The starting design is a 92-residue minibinder that lays two helices against a bacterial guanine deaminase. The structures here are computed, and each verdict on a design comes from a prediction, with no affinity measured.

Target sequence: MSDADHRRWLAQAVDLALENLRAGGRPFGAVLVKDGVVVATGVNRMLATCDPSSHAEMEALRQAGPALGTVDLSGSVLYASGHPCPMCLAAAVMTRVAAVYYAFTNSDAEPYGFSSAAAYAALGVRTDPAPLPLKQLDVPGRTAADLYGG

Starting binder: SEERRRMILRIIAHYLKQYPRDIVQAVEDFKRRLAREKRRYLRRKLEEDPEEAEEEYRRAVARAKRQLVDALEFIRRTFILLLEQAIEALAQ

Structure prediction before any mutation:
Amino acid sequence: MSDADHRRWLAQAVDLALENLRAGGRPFGAVLVKDGVVVATGVNRMLATCDPSSHAEMEALRQAGPALGTVDLSGSVLYASGHPCPMCLAAAVMTRVAAVYYAFTNSDAEPYGFSSAAAYAALGVRTDPAPLPLKQLDVPGRTAADLYGG
Amino acid sequence: SEERRRMILRIIAHYLKQYPRDIVQAVEDFKRRLAREKRRYLRRKLEEDPEEAEEEYRRAVARAKRQLVDALEFIRRTFILLLEQAIEALAQ
Repeated sequence: MSDADHRRWLAQAVDLALENLRAGGRPFGAVLVKDGVVVATGVNRMLATCDPSSHAEMEALRQAGPALGTVDLSGSVLYASGHPCPMCLAAAVMTRVAAVYYAFTNSDAEPYGFSSAAAYAALGVRTDPAPLPLKQLDVPGRTAADLYGG
Repeated sequence: SEERRRMILRIIAHYLKQYPRDIVQAVEDFKRRLAREKRRYLRRKLEEDPEEAEEEYRRAVARAKRQLVDALEFIRRTFILLLEQAIEALAQ
């Protein structure tokens, strides 16, 4: 798949995050793709469910298994609006997701209080090297201020 | 390929089954929210300013209704998006 394909699905994840924000949720979205097909999507549902683990990536992963009929997500690619937190990164590793792409960094999120950098530091989890392919791509026409600035 | 086509059909079947479950869950979340707001209102009415308690309750109910509508719209849009992308993929 080309960088243009990755940016397209990443833009979808960002647009889901923006829609979730308008609905009163936290501004996080995710899309999981296998063989060029969207298998599942997710948004942060922590506030809606009172479940502190209901991150967008987690929601997408929870739906992907039943949609594919397997707990093994090999060959799938996860697209997240922001840098995955350590919980979501671990879930991607354990489910055998092939790669994670994200649009906004923890530095982008830090001024708005949405960075997961402190969690990485607290756990001692490194992202260089990352435990799976973890790549940032810019999504033209979407900004951190639009997403996190409310 | 036949394997890819079978995967796509499985995805469609899953979301056809999941859609009504998502709707029911959103309604149940809304009902639980209303029950909590009613209990909070009744407590505050007795222990604090009744007029202020009623105004806060009205605002809380209005917020809960807006959140339900937005959740249902999100569930609908997501379902349609998945179907459209699956149909497009079958055509390839």

The binder's first helix sets M7, I8 and I11 against a largely nonpolar patch formed by target V37, V39, A67 and L68. Farther along, binder H14 hydrogen-bonds to target Q63, and binder D29 forms a salt bridge with target R45. The second helix runs from target A23, past L16 and V43, to the strand residue V38.

Each trial makes one or more swaps in the binder and is compared with the reference, the best design up to that point.

## Trial 1: L81->R

Binder L81, on the second helix, only grazes target Q12. With arginine there, predicted binding is about the same, and the starting design remains the reference. R81 forms a salt bridge with target E19, but an exposed ion pair may gain little more than it costs to pull the charges away from water.

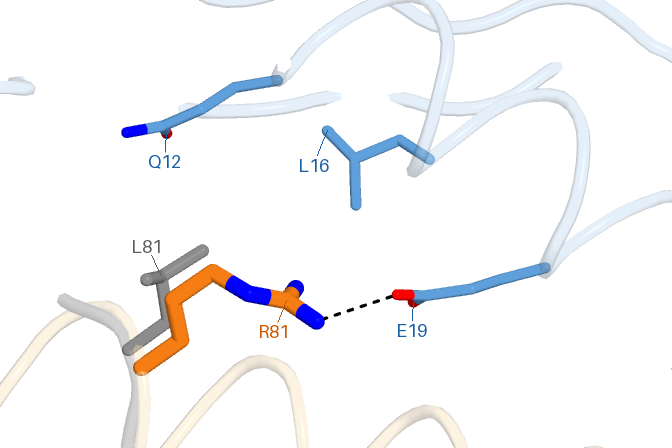
L81->R near target Q12, L16 and E19, with the old side chain gray, the new one orange and target residues blue. These views use one predicted model apiece and draw its polar contacts as dashes; the discussion ignores those that don't recur across predictions.

## Trial 2: M7->K

On the first helix, M7 rests against target K34, V37 and L68. Predicted binding is far weaker after the swap, which is dropped. The model finds no reliable placement for the binder, so new contacts cannot be read. Lysine probably brings an unwelcome charge to a greasy patch, next to the target's own positive K34.

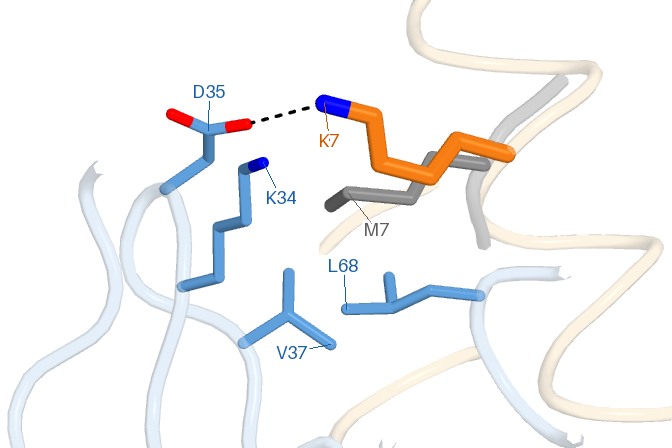
M7->K beside target K34, D35, V37 and L68.

## Trial 3: L82->W

Binder L82 leans on target V38 from the second helix. The tryptophan variant is less likely to bind, by the model, and leucine stays. W82 keeps that contact and adds a hydrogen bond to the V38 backbone, while binder R10 and R32 gain backbone bonds elsewhere. These additions do not explain the decline, though the large ring may sit awkwardly against the strand.

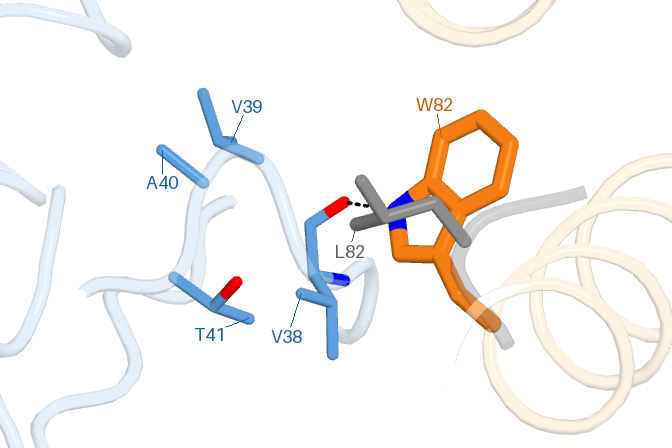
L82->W alongside target V38, V39, A40 and T41.

## Trial 4: F74->Y

Midway along the second helix, F74 lies against target L16 and V43. Adding a hydroxyl leaves predicted binding essentially level, so the reference stands. Y74 keeps V43 but trades L16 for R45. Binder L82 picks up target A40, while the first helix loses contacts with target A67 and its hydrogen bond to Q63. The gains and losses may cancel.

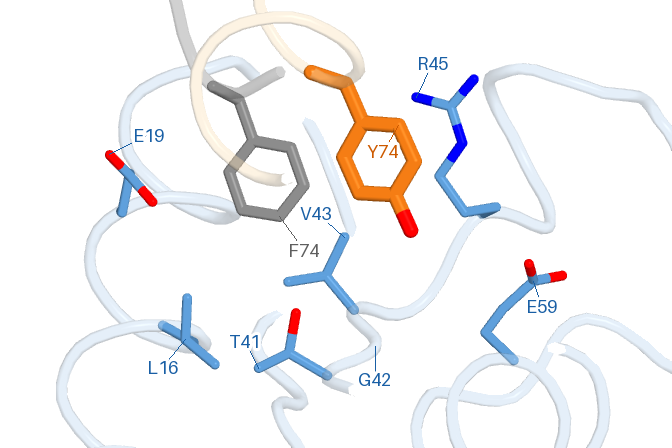
F74->Y among target residues including L16, E19, V43 and R45.

## Trial 5: Q67->H + L81->M

Both old residues are marginal contacts on the second helix: Q67 brushes target A23, and L81 brushes target Q12. Together the swaps make predicted binding stronger, and both enter the reference.

H67 settles against target A23 and G24, whose small size may leave room for a flat ring. M81 still hardly reaches Q12, while binder Q85 shifts its hydrogen bond from target Q12 to the V38 backbone. Neither swap is tested alone, so the credit belongs to the pair.

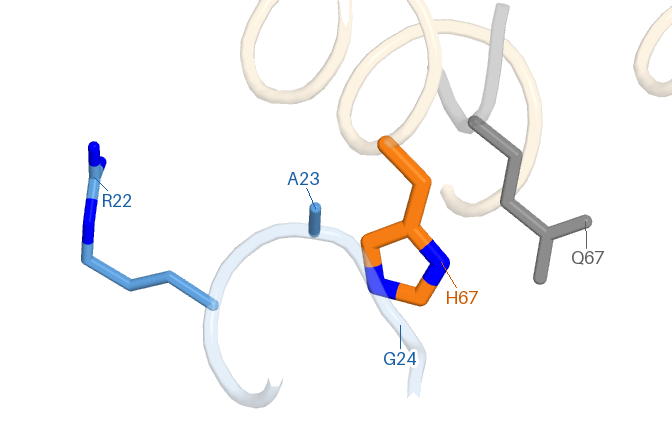
Q67->H next to target R22, A23 and G24.

## Trial 6: I8->M

The first-helix residue I8 touches only target V37. Methionine here is expected to hurt and is not kept. M8 meets the same valine, and binder Y15 gains contact with target Q63, so the contacts offer no clear cause. A longer side chain may be harder to accommodate beside the strand.

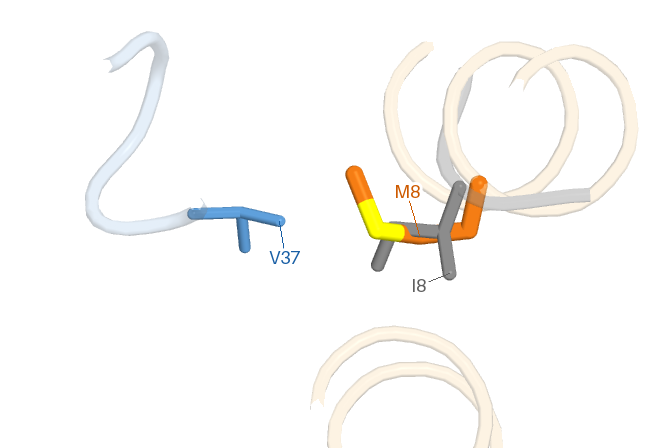
I8->M against target V37.

## Trial 7: D29->K

In the reference, binder D29 pairs with target R45 and lies against A48. Reversing its charge makes the design much less likely to bind, by the model, so aspartate stays. K29 loses the salt bridge and scarcely reaches A48, and binder Q85 loses its bond to the target V38 backbone. Replacing attraction to R45 with repulsion is the likely cause.

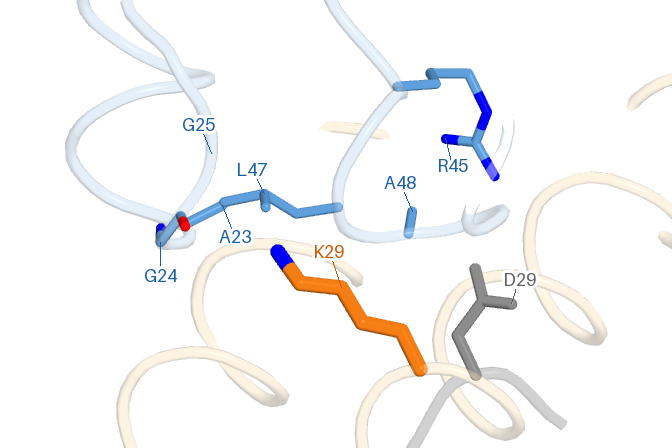
D29->K near target residues including R45, L47 and A48.

## Trial 8: D70->F

Binder D70, on the second helix, now forms a salt bridge with target R22 and touches A23. Predicted binding is stronger with phenylalanine, and this design becomes the reference.

F70 spreads across target E19, R22 and A23, although binder M7 slips off target V37. Glutamate and arginine have nonpolar stems beneath their charged tips, and covering these and the alanine is plausibly worth more than the lost ion pair. The swap also removes a negative charge from the neighborhood of E19.

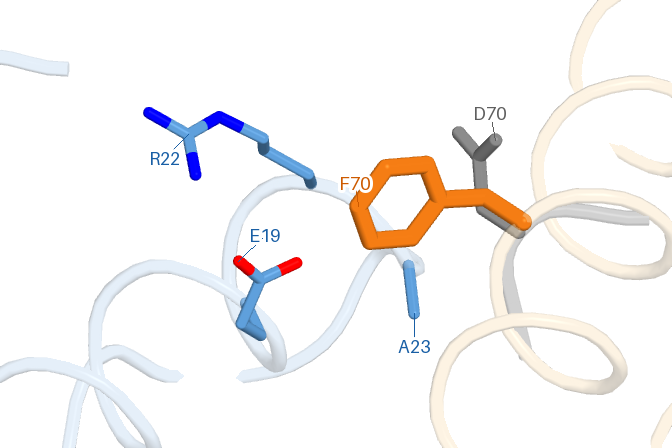
D70->F facing target E19, R22 and A23.

## Trial 9: I8->Y

Binder I8 still has target V37 as its sole partner. With tyrosine the design is less likely to bind, by the model, and is set aside. Y8 keeps V37, but binder I11 loses target V39 and L68, and binder Y15 loses a hydrogen bond to the V38 backbone. The bulky ring may prop the first helix away from the surface.

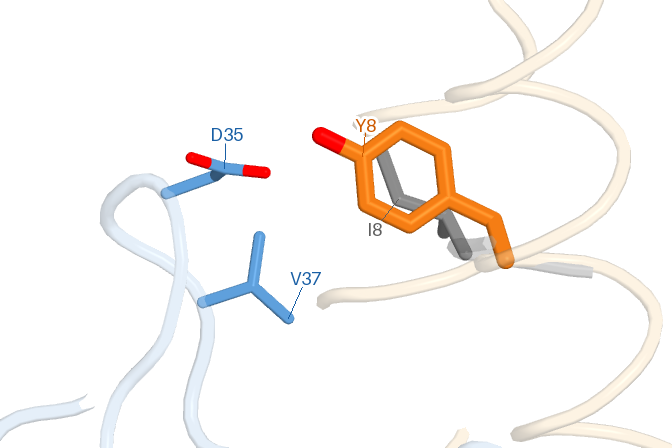
Target D35 and V37 beside the I8->Y swap.

## Trial 10: M7->Y + R36->V

Binder M7 now contacts target K34, D35 and L68, while R36, farther along the same helix, skims target L47 and C50. The pair is expected to hurt, and neither swap is kept.

Y7 hydrogen-bonds to the K34 backbone and touches D35, V37 and L68, whereas V36 makes no lasting contact. Binder R10 loses target A67, and binder I11 loses L68. The ring may displace its neighbors, but the loss of R36 could also contribute.

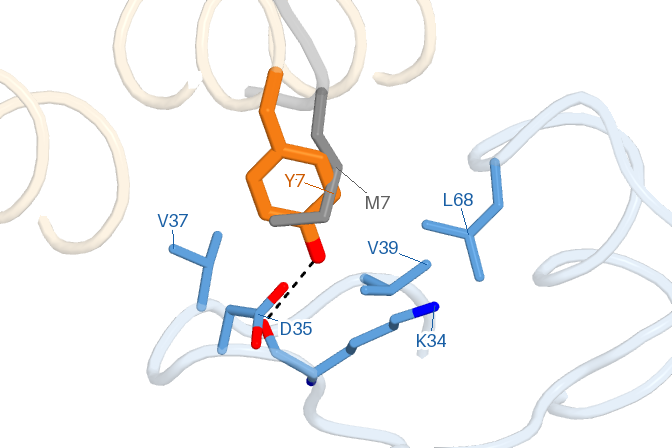
M7->Y amid target K34, D35, V37, V39 and L68.

## Trial 11: E56->L

Binder E56, on the second helix, has no stable contact with the target. Leucine makes no appreciable difference to predicted binding, and the reference is unchanged. L56 finds no partner either, so the added nonpolar surface presumably has nothing on the target to cover.

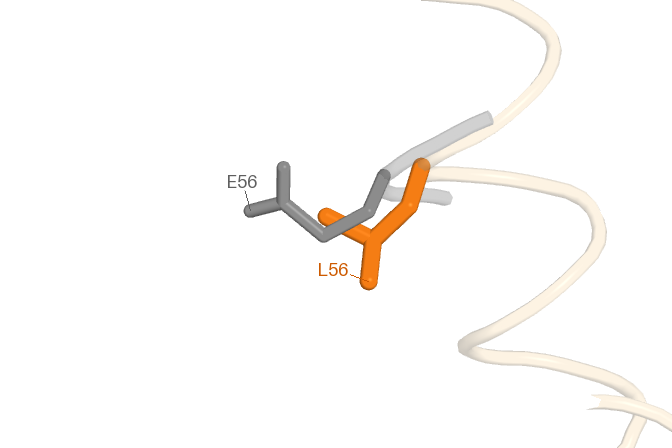
E56->L, with no target residue near enough to draw.

## Trial 12: F74->L

In the current reference, binder F74 touches target L16, E19, N20 and V43. The smaller leucine is expected to help and is carried forward.

L74 keeps only E19 and V43. Elsewhere, binder T78 meets target T41 and binder M7 regains V37, while the contacts of binder M7 with D35, Y15 with the V38 backbone and F70 with E19 disappear. Removing the ring may let the helix seat more comfortably, even though this residue touches less.

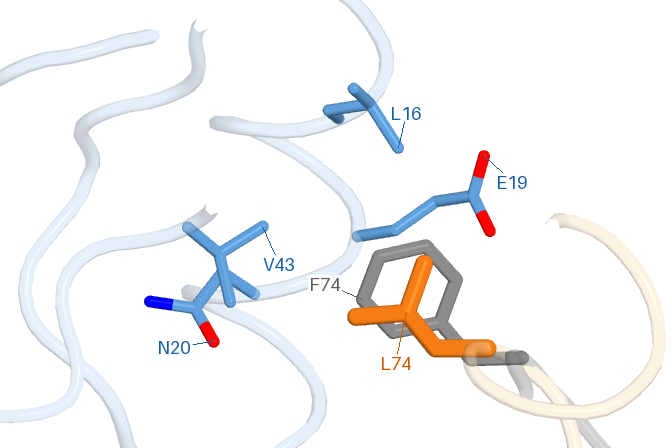
F74->L near target L16, E19, N20 and V43.

## Trial 13: L82->W

Binder L82 still rests on target V38, and tryptophan is now tried in the updated reference. Predicted binding is weaker, so leucine is retained. W82 covers target V38, A40 and T41, but binder R10 and Y15 lose their hydrogen bonds to the backbones of target L68 and V39. As in trial 3, the ring may be too large to suit this spot.

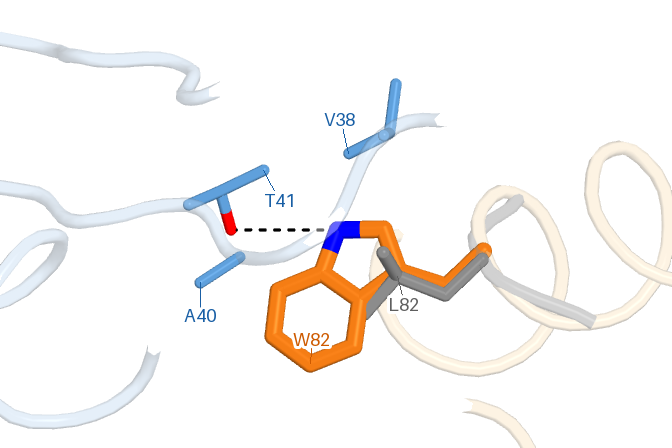
L82->W over target V38, A40 and T41.

## Trial 14: A91->R

Near the binder's C-terminus, A91 makes no persistent contact with the target. Arginine is expected neither to help nor to hurt, and is not adopted. R91 also stays clear of the target and probably faces solvent.

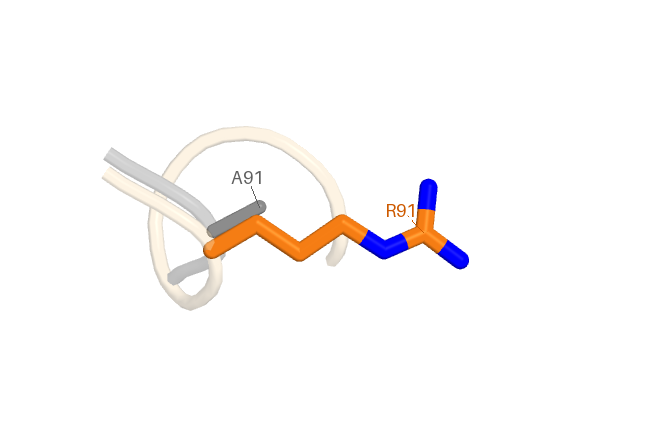
A91->R, with no target residue in drawing range.

## Trial 15: H14->N + T78->R

On the first helix, H14 hydrogen-bonds to target Q63 and lies against P66 and A67. On the second, T78 touches target T41. The double variant is less likely to bind, by the model, and is discarded.

N14 retains only A67, and binder Q18 loses Q63. R78 still touches T41, and binder Y15 gains a bond to the target V38 backbone. Asparagine may be too small to replace histidine's combination of packing and hydrogen bonding, but its effect cannot be separated from that of R78.

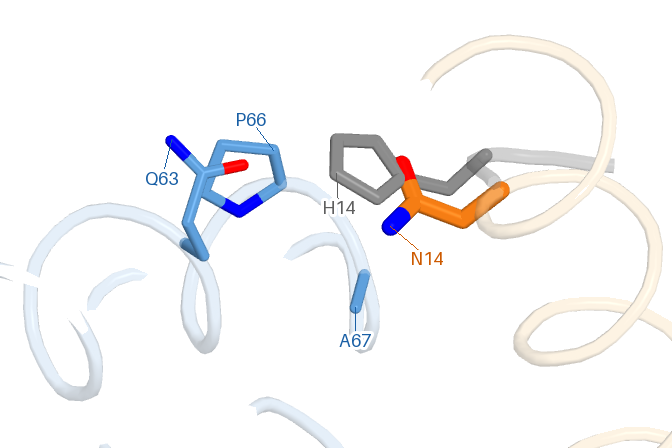
H14->N by target Q63, P66 and A67.

## Trial 16: Y15->H

Binder Y15 both packs against target V39 and hydrogen-bonds to its backbone. Predicted binding holds steady with histidine, and the reference keeps tyrosine. H15 preserves the hydrogen bond without the packing, which suggests that the packing contributes little.

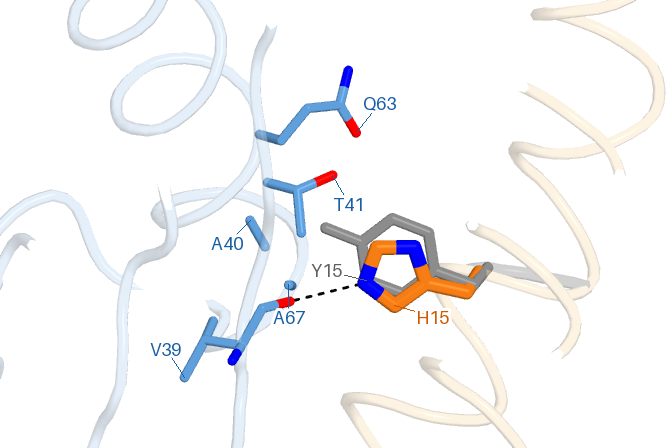
Y15->H near target V39, A40, T41, Q63 and A67.

## Trial 17: I8->G

This swap removes the side chain with which binder I8 touches target V37. The design is about as likely to bind as before, by the model, so I8 stays. G8 has no steady partner, while binder M81 gains target V38. Taken with the methionine and tyrosine results, this suggests that position 8 adds little but can get in the way when enlarged.

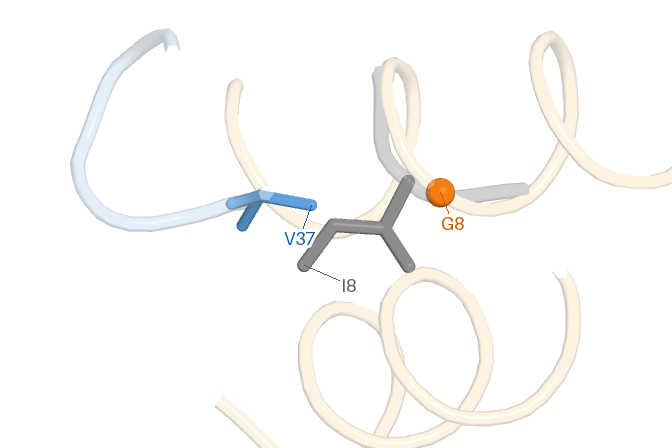
I8->G opposite target V37.

## Trial 18: I11->V + L74->F

Binder I11 sits on target V39, and binder L74 on target E19 and V43. Predicted binding is weaker with the two swaps, and both are rejected.

V11 keeps V39, and F74 adds L16. Binder T78 loses target T41, binder Y15 moves its backbone bond from target V39 to V38, and binder Q25 and R36 gain contacts. Restoring phenylalanine undoes the favorable swap of trial 12, which could account for the decline, so the effect of valine remains unknown.

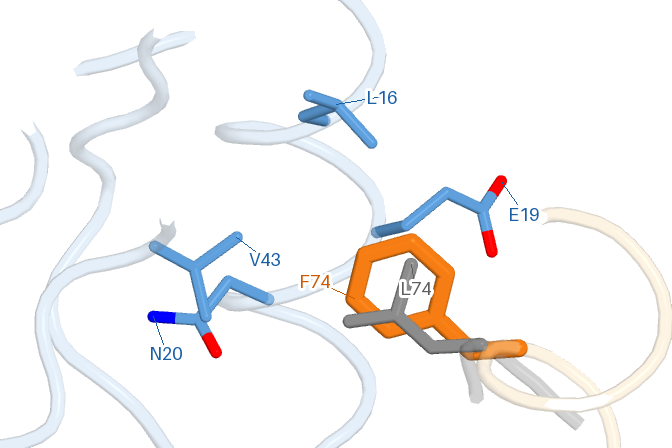
L74->F with target L16, E19, N20 and V43.

## What the target asks of a binder

The best design is the one from trial 12, carrying Q67->H + D70->F + L74 in place of F74 + L81->M, all on the second helix. Its predicted binding is far stronger than that of the start, and its interface is modelled with confidence.

Final binder: SEERRRMILRIIAHYLKQYPRDIVQAVEDFKRRLAREKRRYLRRKLEEDPEEAEEEYRRAVARAKRHLVFALELIRRTFIMLLEQAIEALAQ

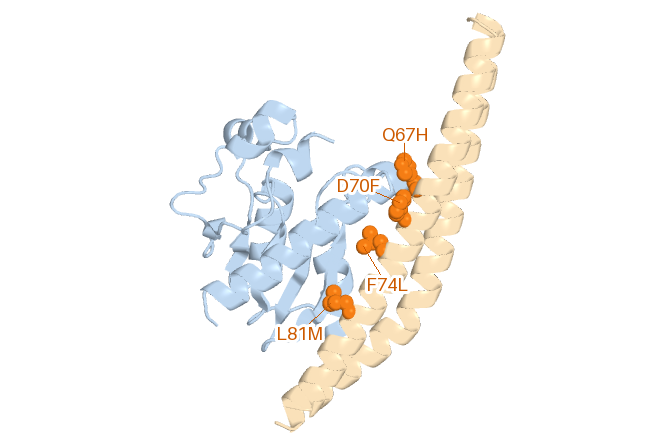
The final complex, with the target pale blue, the binder pale orange and the side chains that differ from the start as orange spheres.

On the binder's first helix, the predictions favor a nonpolar methionine at 7 against target V37 and L68, and an acidic residue at 29 facing target R45. Lysine at either position brings a large predicted loss. Binder I11 covers target V39 and H14 bonds to target Q63, though both are changed only in paired swaps. At 15, tyrosine or histidine can bond to the target's strand backbone.

On the second helix, the predictions favor an aromatic ring at 70 over target R22 and A23, and leucine at 74 and 82 against target V43 and V38. Histidine at 67 and methionine at 81 are supported as a pair.

They disfavor methionine or tyrosine at 8, tryptophan at 82 and a return to phenylalanine at 74, and show no benefit from the swaps away from the interface. By the model, this target rewards side chains whose size and charge match each patch, and an added contact alone does not ensure a gain.